Nanobody mutations at the surface of ribosomal protein bL21

The target is bL21, a protein of the large ribosomal subunit, from Ferrimicrobium. The site is a group of beta strands, together with neighbouring loops and part of a helix. All structures and binding outcomes described here come from computation, and none has been measured.

Target sequence: MYAVVDVGSKQAKVFEGRTVLVERIHALAGDEVSLRPVLFVDDDRVLARSDELARVTVRGEIVDEVKGTKVIGFRYKSKANERKHFGHRQKYTRVKITSIVAE

The binder is a nanobody (VHH) with this starting sequence: EVQLQASGGGLVQPGGSLRLSCAASGITVSDYRISWYRQAPGKQREVVATILSDGITYYQDSVEGRFTISRDMAKNTVYLQMNSLKPEDTAVYFCNARREGRISIIYWGQGTQVTVSS

Computed backbone of the complex, before any changes:
Amino acid sequence: MYAVVDVGSKQAKVFEGRTVLVERIHALAGDEVSLRPVLFVDDDRVLARSDELARVTVRGEIVDEVKGTKVIGFRYKSKANERKHFGHRQKYTRVKITSIVAE
Amino acid sequence: EVQLQASGGGLVQPGGSLRLSCAASGITVSDYRISWYRQAPGKQREVVATILSDGITYYQDSVEGRFTISRDMAKNTVYLQMNSLKPEDTAVYFCNARREGRISIIYWGQGTQVTVSS
Repeated sequence: MYAVVDVGSKQAKVFEGRTVLVERIHALAGDEVSLRPVLFVDDDRVLARSDELARVTVRGEIVDEVKGTKVIGFRYKSKANERKHFGHRQKYTRVKITSIVAE
Repeated sequence: EVQLQASGGGLVQPGGSLRLSCAASGITVSDYRISWYRQAPGKQREVVATILSDGITYYQDSVEGRFTISRDMAKNTVYLQMNSLKPEDTAVYFCNARREGRISIIYWGQGTQVTVSS
């Protein structure tokens, strides 16, 4: 049994008890959140229509914040140093999947 | 601060009726997906009924036809009308609210006990 959920600019396959990285959210560790399902699969039971997915609930718990790979920014000028790099690390929120339920 | 205040539980005989209320503050109920859950002793918490922000409703198969979820916009309150109650409906009932979207914080109300006993 698994679901596919939106995690920001992409989708992720999730299972109960596993963690997933999502686009940063401002929440406290231990806060409960919901993630939007776009697919639910349990053996032969596949739910993909919006009316079916409305009865699917993916719940998670905020674990912590995770810094990703350093993102290099560019600054443009007429003779710009196009390879000039800005120190920036994309932040993500780690979420432990606590339940996946389909009515 | 968001608060959900669940009330209306009690002791009732089989075949009886109860109406649970979930009064909200800090949110507008029509902007949220509101669900009633229940948890019987030794069992996992399960969804019973849901009303979406657009008013569409869903029910667990075991309660469909007996329970009705509704909302009163003027009172900012969501109700669960429970008819033809059975002993197996005995549980603590909770309401929650979450905004539709990719990721949203879930707000939970305190539980209210429903006991169906002859």

Residues are numbered sequentially along each chain, without an antibody numbering scheme. In the starting model, the binder's third complementarity-determining region (CDR3) runs alongside a target strand, where binder R102, S104 and I106 form backbone hydrogen bonds with target R36, S34 and E32, respectively. Binder R33 in CDR1 and Y58 in CDR2 meet the target helix. Each mutant is made from, and compared with, the best design so far, called the working design.

Mutant 1. The mutation is I to T at position 103 in CDR3, where the isoleucine rests against target V22 and I25. The modelled interaction gets weaker, and isoleucine stays. The mutant cannot be placed reliably on the target, so its contacts are unknown. Threonine is smaller and more polar, and probably covers these two hydrophobic side chains less well.

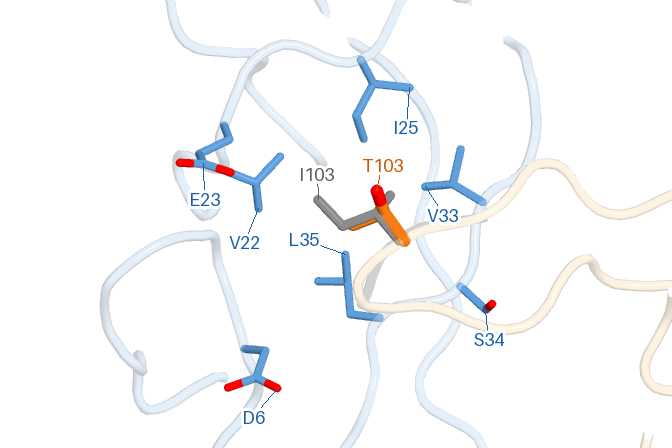
I to T at binder position 103, with the old side chain in gray, the new one in orange and target residues, including V22, I25 and V33, in blue. Throughout, dashed lines are the polar contacts of just the one model drawn; the description keeps to bonds found in a majority of the models.

Mutant 2. Further along CDR3, I to V at position 105 shortens a side chain that touches target A27. This weakens the modelled interaction and is not kept. No dependable binding geometry emerges. Valine is also hydrophobic and branched, so the loss may reflect its shorter reach.

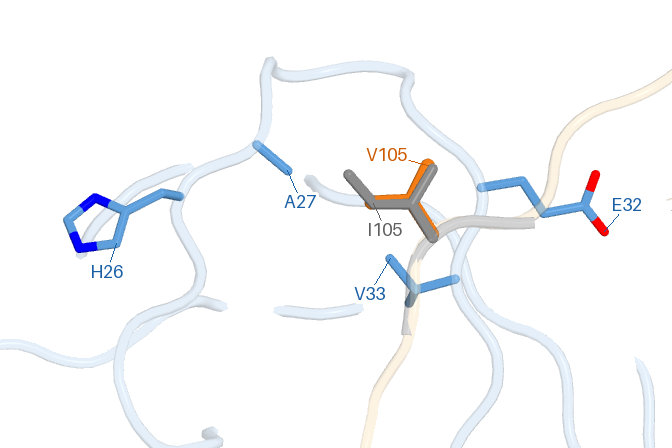
I to V at binder position 105, shown with target H26, A27, E32 and V33.

Mutant 3. In CDR1, R to S at position 33 replaces an arginine that donates a hydrogen bond to the backbone of target A54. The modelled interaction becomes much weaker, and the starting sequence remains the working design. The mutant's placement is uncertain, but serine is probably too short to span the gap to the target helix.

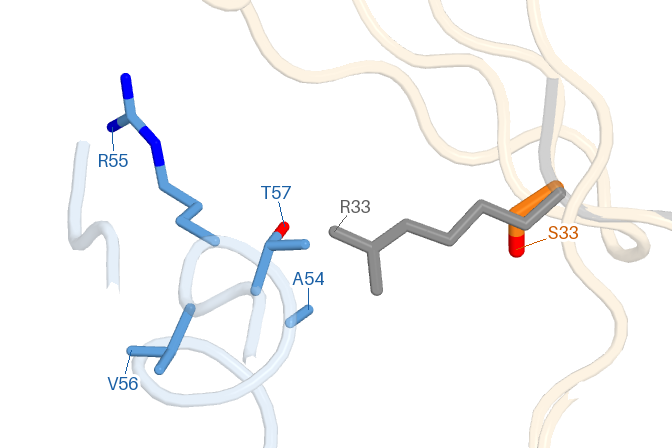
R to S at binder position 33, overlaid on the working design's pose beside target A54, R55, V56 and T57.

Mutant 4. The mutation is R to T at position 102 in CDR3. The arginine lies against target D6 and G8, forms a salt bridge with E23 and shares a backbone hydrogen bond with R36. The modelled interaction gets stronger, and T102 enters the working design. Threonine keeps the backbone bond and contacts target D6 and V7, giving up G8 and the salt bridge. A compact side chain that favors extended backbones may suit this strand pairing, while an exposed salt bridge often contributes little once the costs of shedding water and immobilizing arginine are paid.

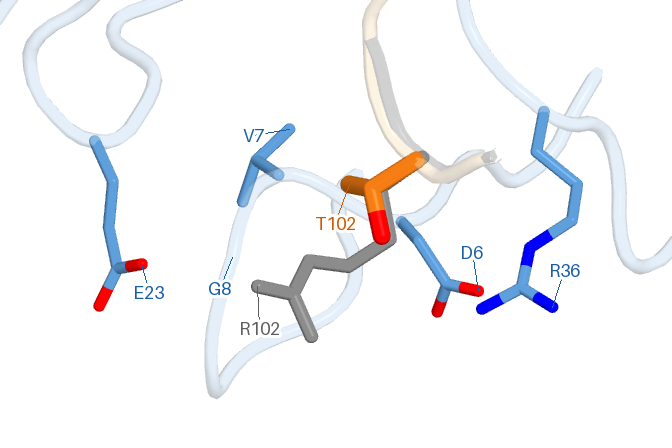
R to T at binder position 102, with target D6, V7, G8, E23 and R36.

Mutant 5. Two mutations come together: Y to F at position 58 in CDR2 and G to E at position 101 in CDR3. The tyrosine sits against target A54 and R55, whereas the glycine only grazes target R36. The pair strengthens the modelled interaction, and both are carried forward. F58 meets the same helix residues, and E101 remains at the fringe of R36. These nearly unchanged contacts do not explain the gain, and neither mutation can be credited alone.

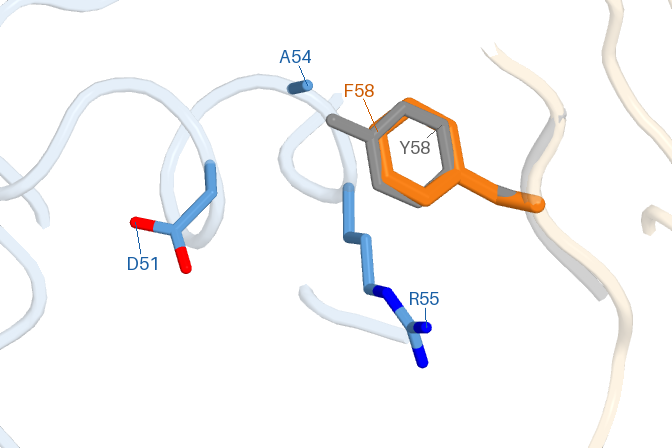
Y to F at binder position 58, with target D51, A54 and R55.

Mutant 6. In CDR3, S to D at position 104 alters a residue whose backbone is hydrogen bonded to that of target S34. The result is a much weaker modelled interaction, so serine is retained. The model settles on no reliable arrangement. Aspartate is generally unfavorable in strands, and holding its charge close to the target may also disturb the pairing.

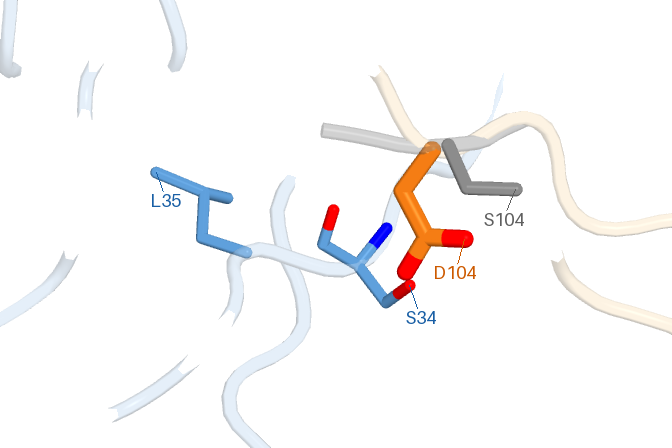
S to D at binder position 104, overlaid on the working design's pose beside target S34 and L35.

Mutant 7. The mutation is I to P at position 106 in CDR3. The isoleucine shares a backbone hydrogen bond with target E32 and nestles against E32, V33, S34 and R59. The modelled interaction weakens sharply, and the mutation is dropped. There is no trustworthy structure to inspect, but proline lacks an amide hydrogen and restricts the backbone, so it probably disrupts the pairing with the target strand.

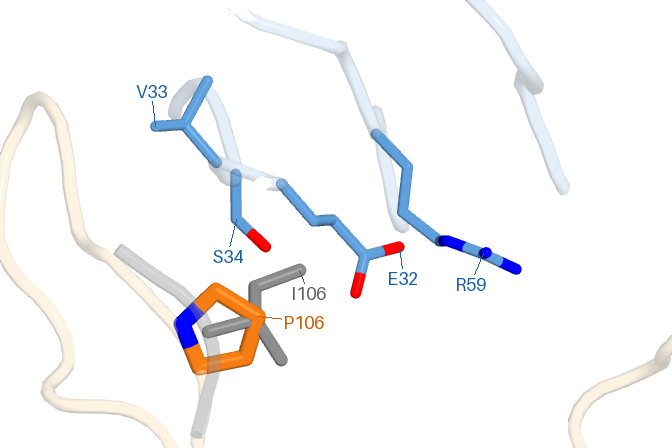
I to P at binder position 106, with target E32, V33, S34 and R59.

Mutant 8. This mutant combines E to Q at position 100 with I to F at position 105, both in CDR3. The glutamate has only marginal contact with target R36, and the isoleucine leans on target A27. Together they make the modelled interaction much weaker, and neither is kept. The binding geometry is unresolved. A rigid aromatic ring may fit poorly beside the paired strands, although the loss of charge at position 100 could also contribute.

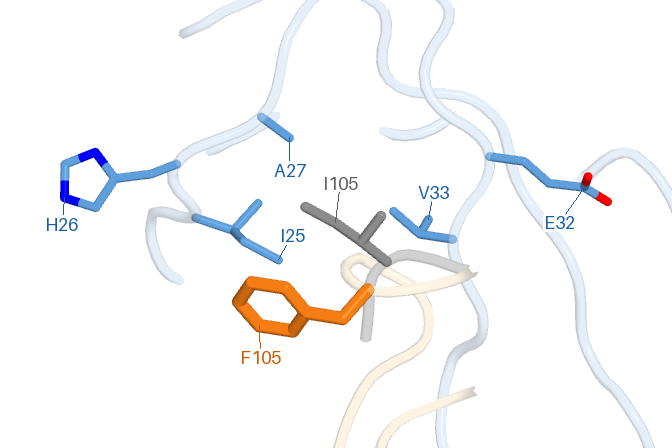
I to F at binder position 105, overlaid on the working design's pose near target I25, A27, E32 and V33.

Mutant 9. Near the start of CDR3, R to F at position 98 replaces an arginine that contacts target S34 and forms hydrogen bonds with S34 and T57. A stronger modelled interaction follows, and F98 joins the working design. The ring lies against both target residues. Elsewhere, binder R33 gains a hydrogen bond to target T57, and binder I105 loses its close contact with target A27. Covering these small strand residues with a flat ring may be worth more than hydrogen bonds from a flexible, charged side chain.

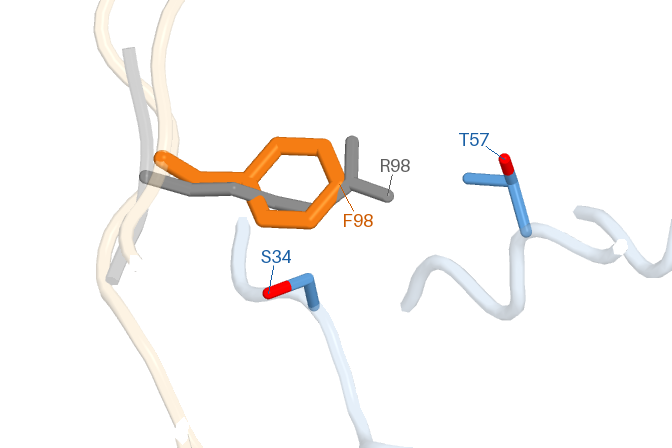
R to F at binder position 98, with target S34 and T57.

Mutant 10. The mutation F to Y at position 98 adds a hydroxyl to the ring that covers target S34 and T57. The modelled interaction is essentially unchanged, and F98 stays. Tyrosine keeps the contact with S34 but not T57. Binder R33 loses its hydrogen bond to target T57, while binder I105 regains target A27. Either ring appears acceptable here, and these shifting contacts may be minor or may offset one another.

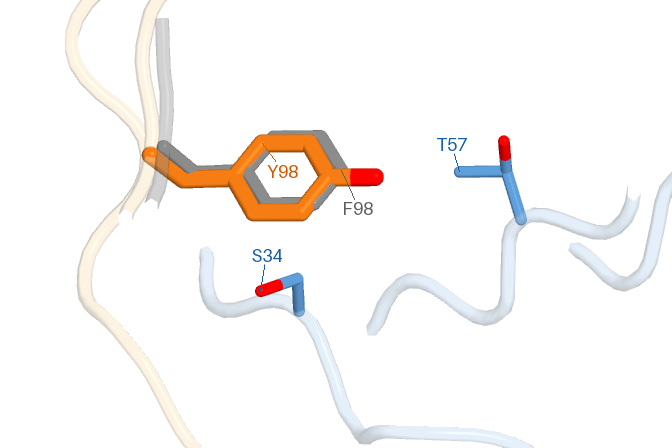
F to Y at binder position 98, with target S34 and T57.

Mutant 11. Here F to H at position 58 in CDR2 accompanies I to Y at position 106 in CDR3. The phenylalanine contacts target A54 and R55, and the isoleucine contacts target E32, V33, S34 and R59. The modelled interaction is far weaker, and both mutations are discarded. H58 only brushes the helix. Y106 preserves the backbone bond to E32 and the isoleucine's other contacts and also reaches target T57, which binder F98 no longer covers. The larger tyrosine may crowd F98, but this mutant alone cannot separate the two mutations.

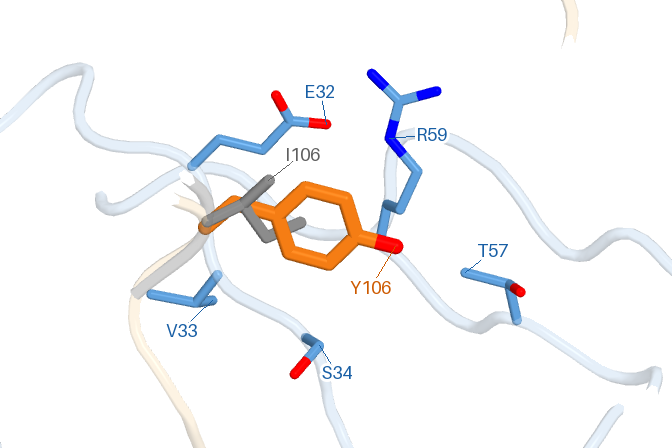
I to Y at binder position 106, with target E32, V33, S34, T57 and R59.

Mutant 12. The mutation I to R at position 106 replaces the same isoleucine against target E32, V33, S34 and R59. It greatly weakens the modelled interaction and is not adopted. Arginine retains those contacts and the backbone bond and adds a salt bridge with target E32, but its positive charge lies close to that of target R59. Binder R33 and F98 both lose their contacts with target T57. Charge repulsion and added length probably outweigh the salt bridge.

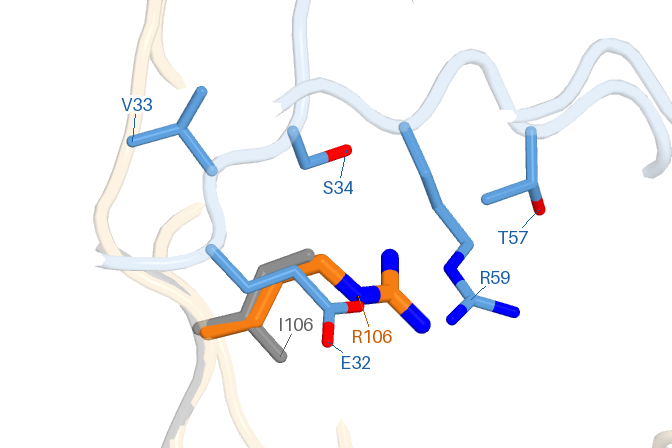
I to R at binder position 106, with target E32, V33, S34, T57 and R59.

Mutant 13. Adjacent CDR3 residues change together, S to W at position 104 and I to W at position 105. The serine pairs through its backbone with target S34, while the isoleucine now only skims target A27, D31, E32 and V33. The modelled interaction gets much weaker, leaving the working design as it was. No reliable complex is predicted. Two bulky rings may keep CDR3 from approaching the strand, though the share of each is unknown.

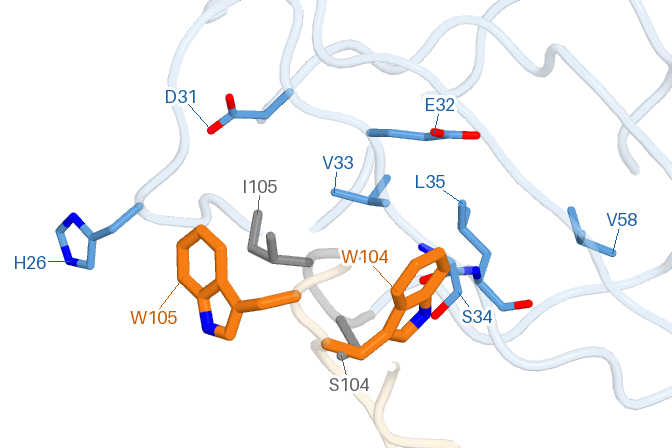
S to W at binder position 104 and I to W at position 105, overlaid on the working design's pose near target H26, D31, E32, V33, S34 and L35.

Mutant 14. The mutation F to H at position 58 is now made alone, at the CDR2 contact with target A54 and R55. The modelled interaction holds about steady, and F58 remains. Histidine rests against both helix residues. Binder I105 regains target A27, while binder R33 and F98 lose their contacts with target T57. This tolerance suggests that the large loss in mutant 11 came from Y106, alone or in combination with H58. It also suggests that losing the T57 contacts is not enough to explain mutants 11 and 12.

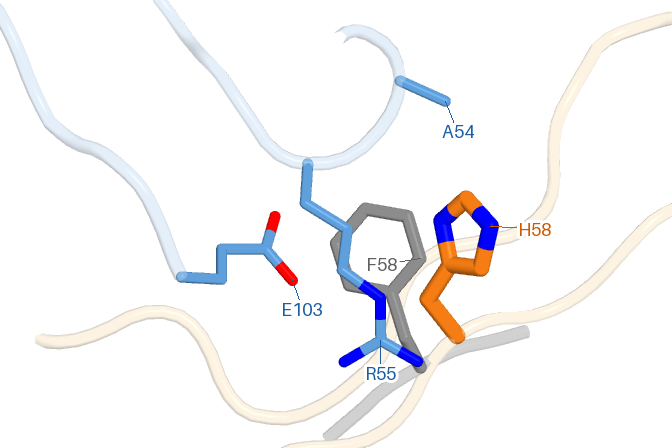
F to H at binder position 58, with target A54, R55 and E103.

Mutant 15. Two CDR2 mutations are combined, T to I at position 50 and F to W at position 58. The threonine lightly touches target E103, and the phenylalanine lies on target A54 and R55. The modelled interaction weakens, and neither is retained. I50 makes no consistent target contact, and W58 meets R55 and E103 but leaves A54. Binder Y37 gains packing and a hydrogen bond with target R59, whereas binder F98 loses target T57 and binder T102 loses target D6 and V7. Such scattered changes suggest that one or both larger side chains shift the whole binder.

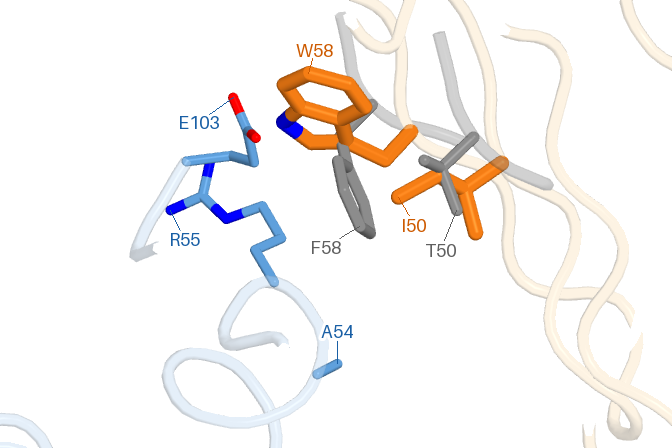
T to I at binder position 50 and F to W at position 58, with target A54, R55 and E103.

Mutant 16. In CDR2, L to I at position 52 alters a residue that scarcely reaches target A54. The modelled interaction gets stronger, and I52 is kept. Its contact with A54 is just as marginal, so the contacts offer no explanation. Branching nearer the backbone could help to steady CDR2.

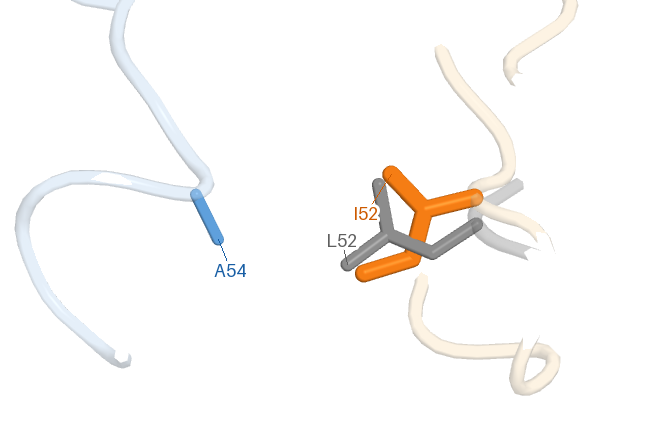
L to I at binder position 52, with target A54.

The best design overall is mutant 16, whose modelled interaction is much stronger than that of the starting nanobody. It carries L to I at position 52, Y to F at position 58, R to F at position 98, G to E at position 101 and R to T at position 102.

Final sequence: EVQLQASGGGLVQPGGSLRLSCAASGITVSDYRISWYRQAPGKQREVVATIISDGITFYQDSVEGRFTISRDMAKNTVYLQMNSLKPEDTAVYFCNAFREETISIIYWGQGTQVTVSS

Its interface is predicted with confidence. CDR3 keeps its backbone pairing with target E32, S34 and R36, and binder W108 adds packing and a hydrogen bond at E32. Target E103 forms a salt bridge with binder R33 and a hydrogen bond with binder T50, and touches binder V47 and F58.

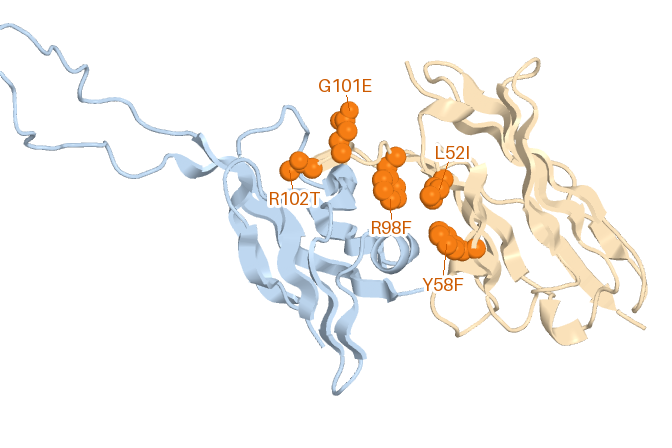
The final complex, with the target in pale blue, the binder in pale orange and side chains that differ from the start as orange spheres.

Against this target, the predictions favor a CDR3 that pairs with the exposed strand through the backbone of binder positions 102, 104 and 106. Among the residues tried, they prefer compact threonine at 102, small neutral serine at 104 and isoleucine at 106. Isoleucine is also favored at 103, where it covers target V22, I25 and V33, and at 105, despite its light contact. Binder position 98 does best with phenylalanine or tyrosine over target S34. At the target helix, the predictions favor the long arginine at binder position 33, a modest ring such as phenylalanine or histidine at 58, and isoleucine at 52. Glutamate at 101 is supported only in combination with F58.

The predictions disfavor shortening binder R33, I103 or I105, placing aspartate at 104, and placing proline or arginine at 106. Large aromatic residues at 104 to 106 and tryptophan at 58 also appear best avoided, although they were tried only in double mutants. Along the target strand, the predictions favor side chains that fit closely and preserve backbone pairing over those that offer a salt bridge.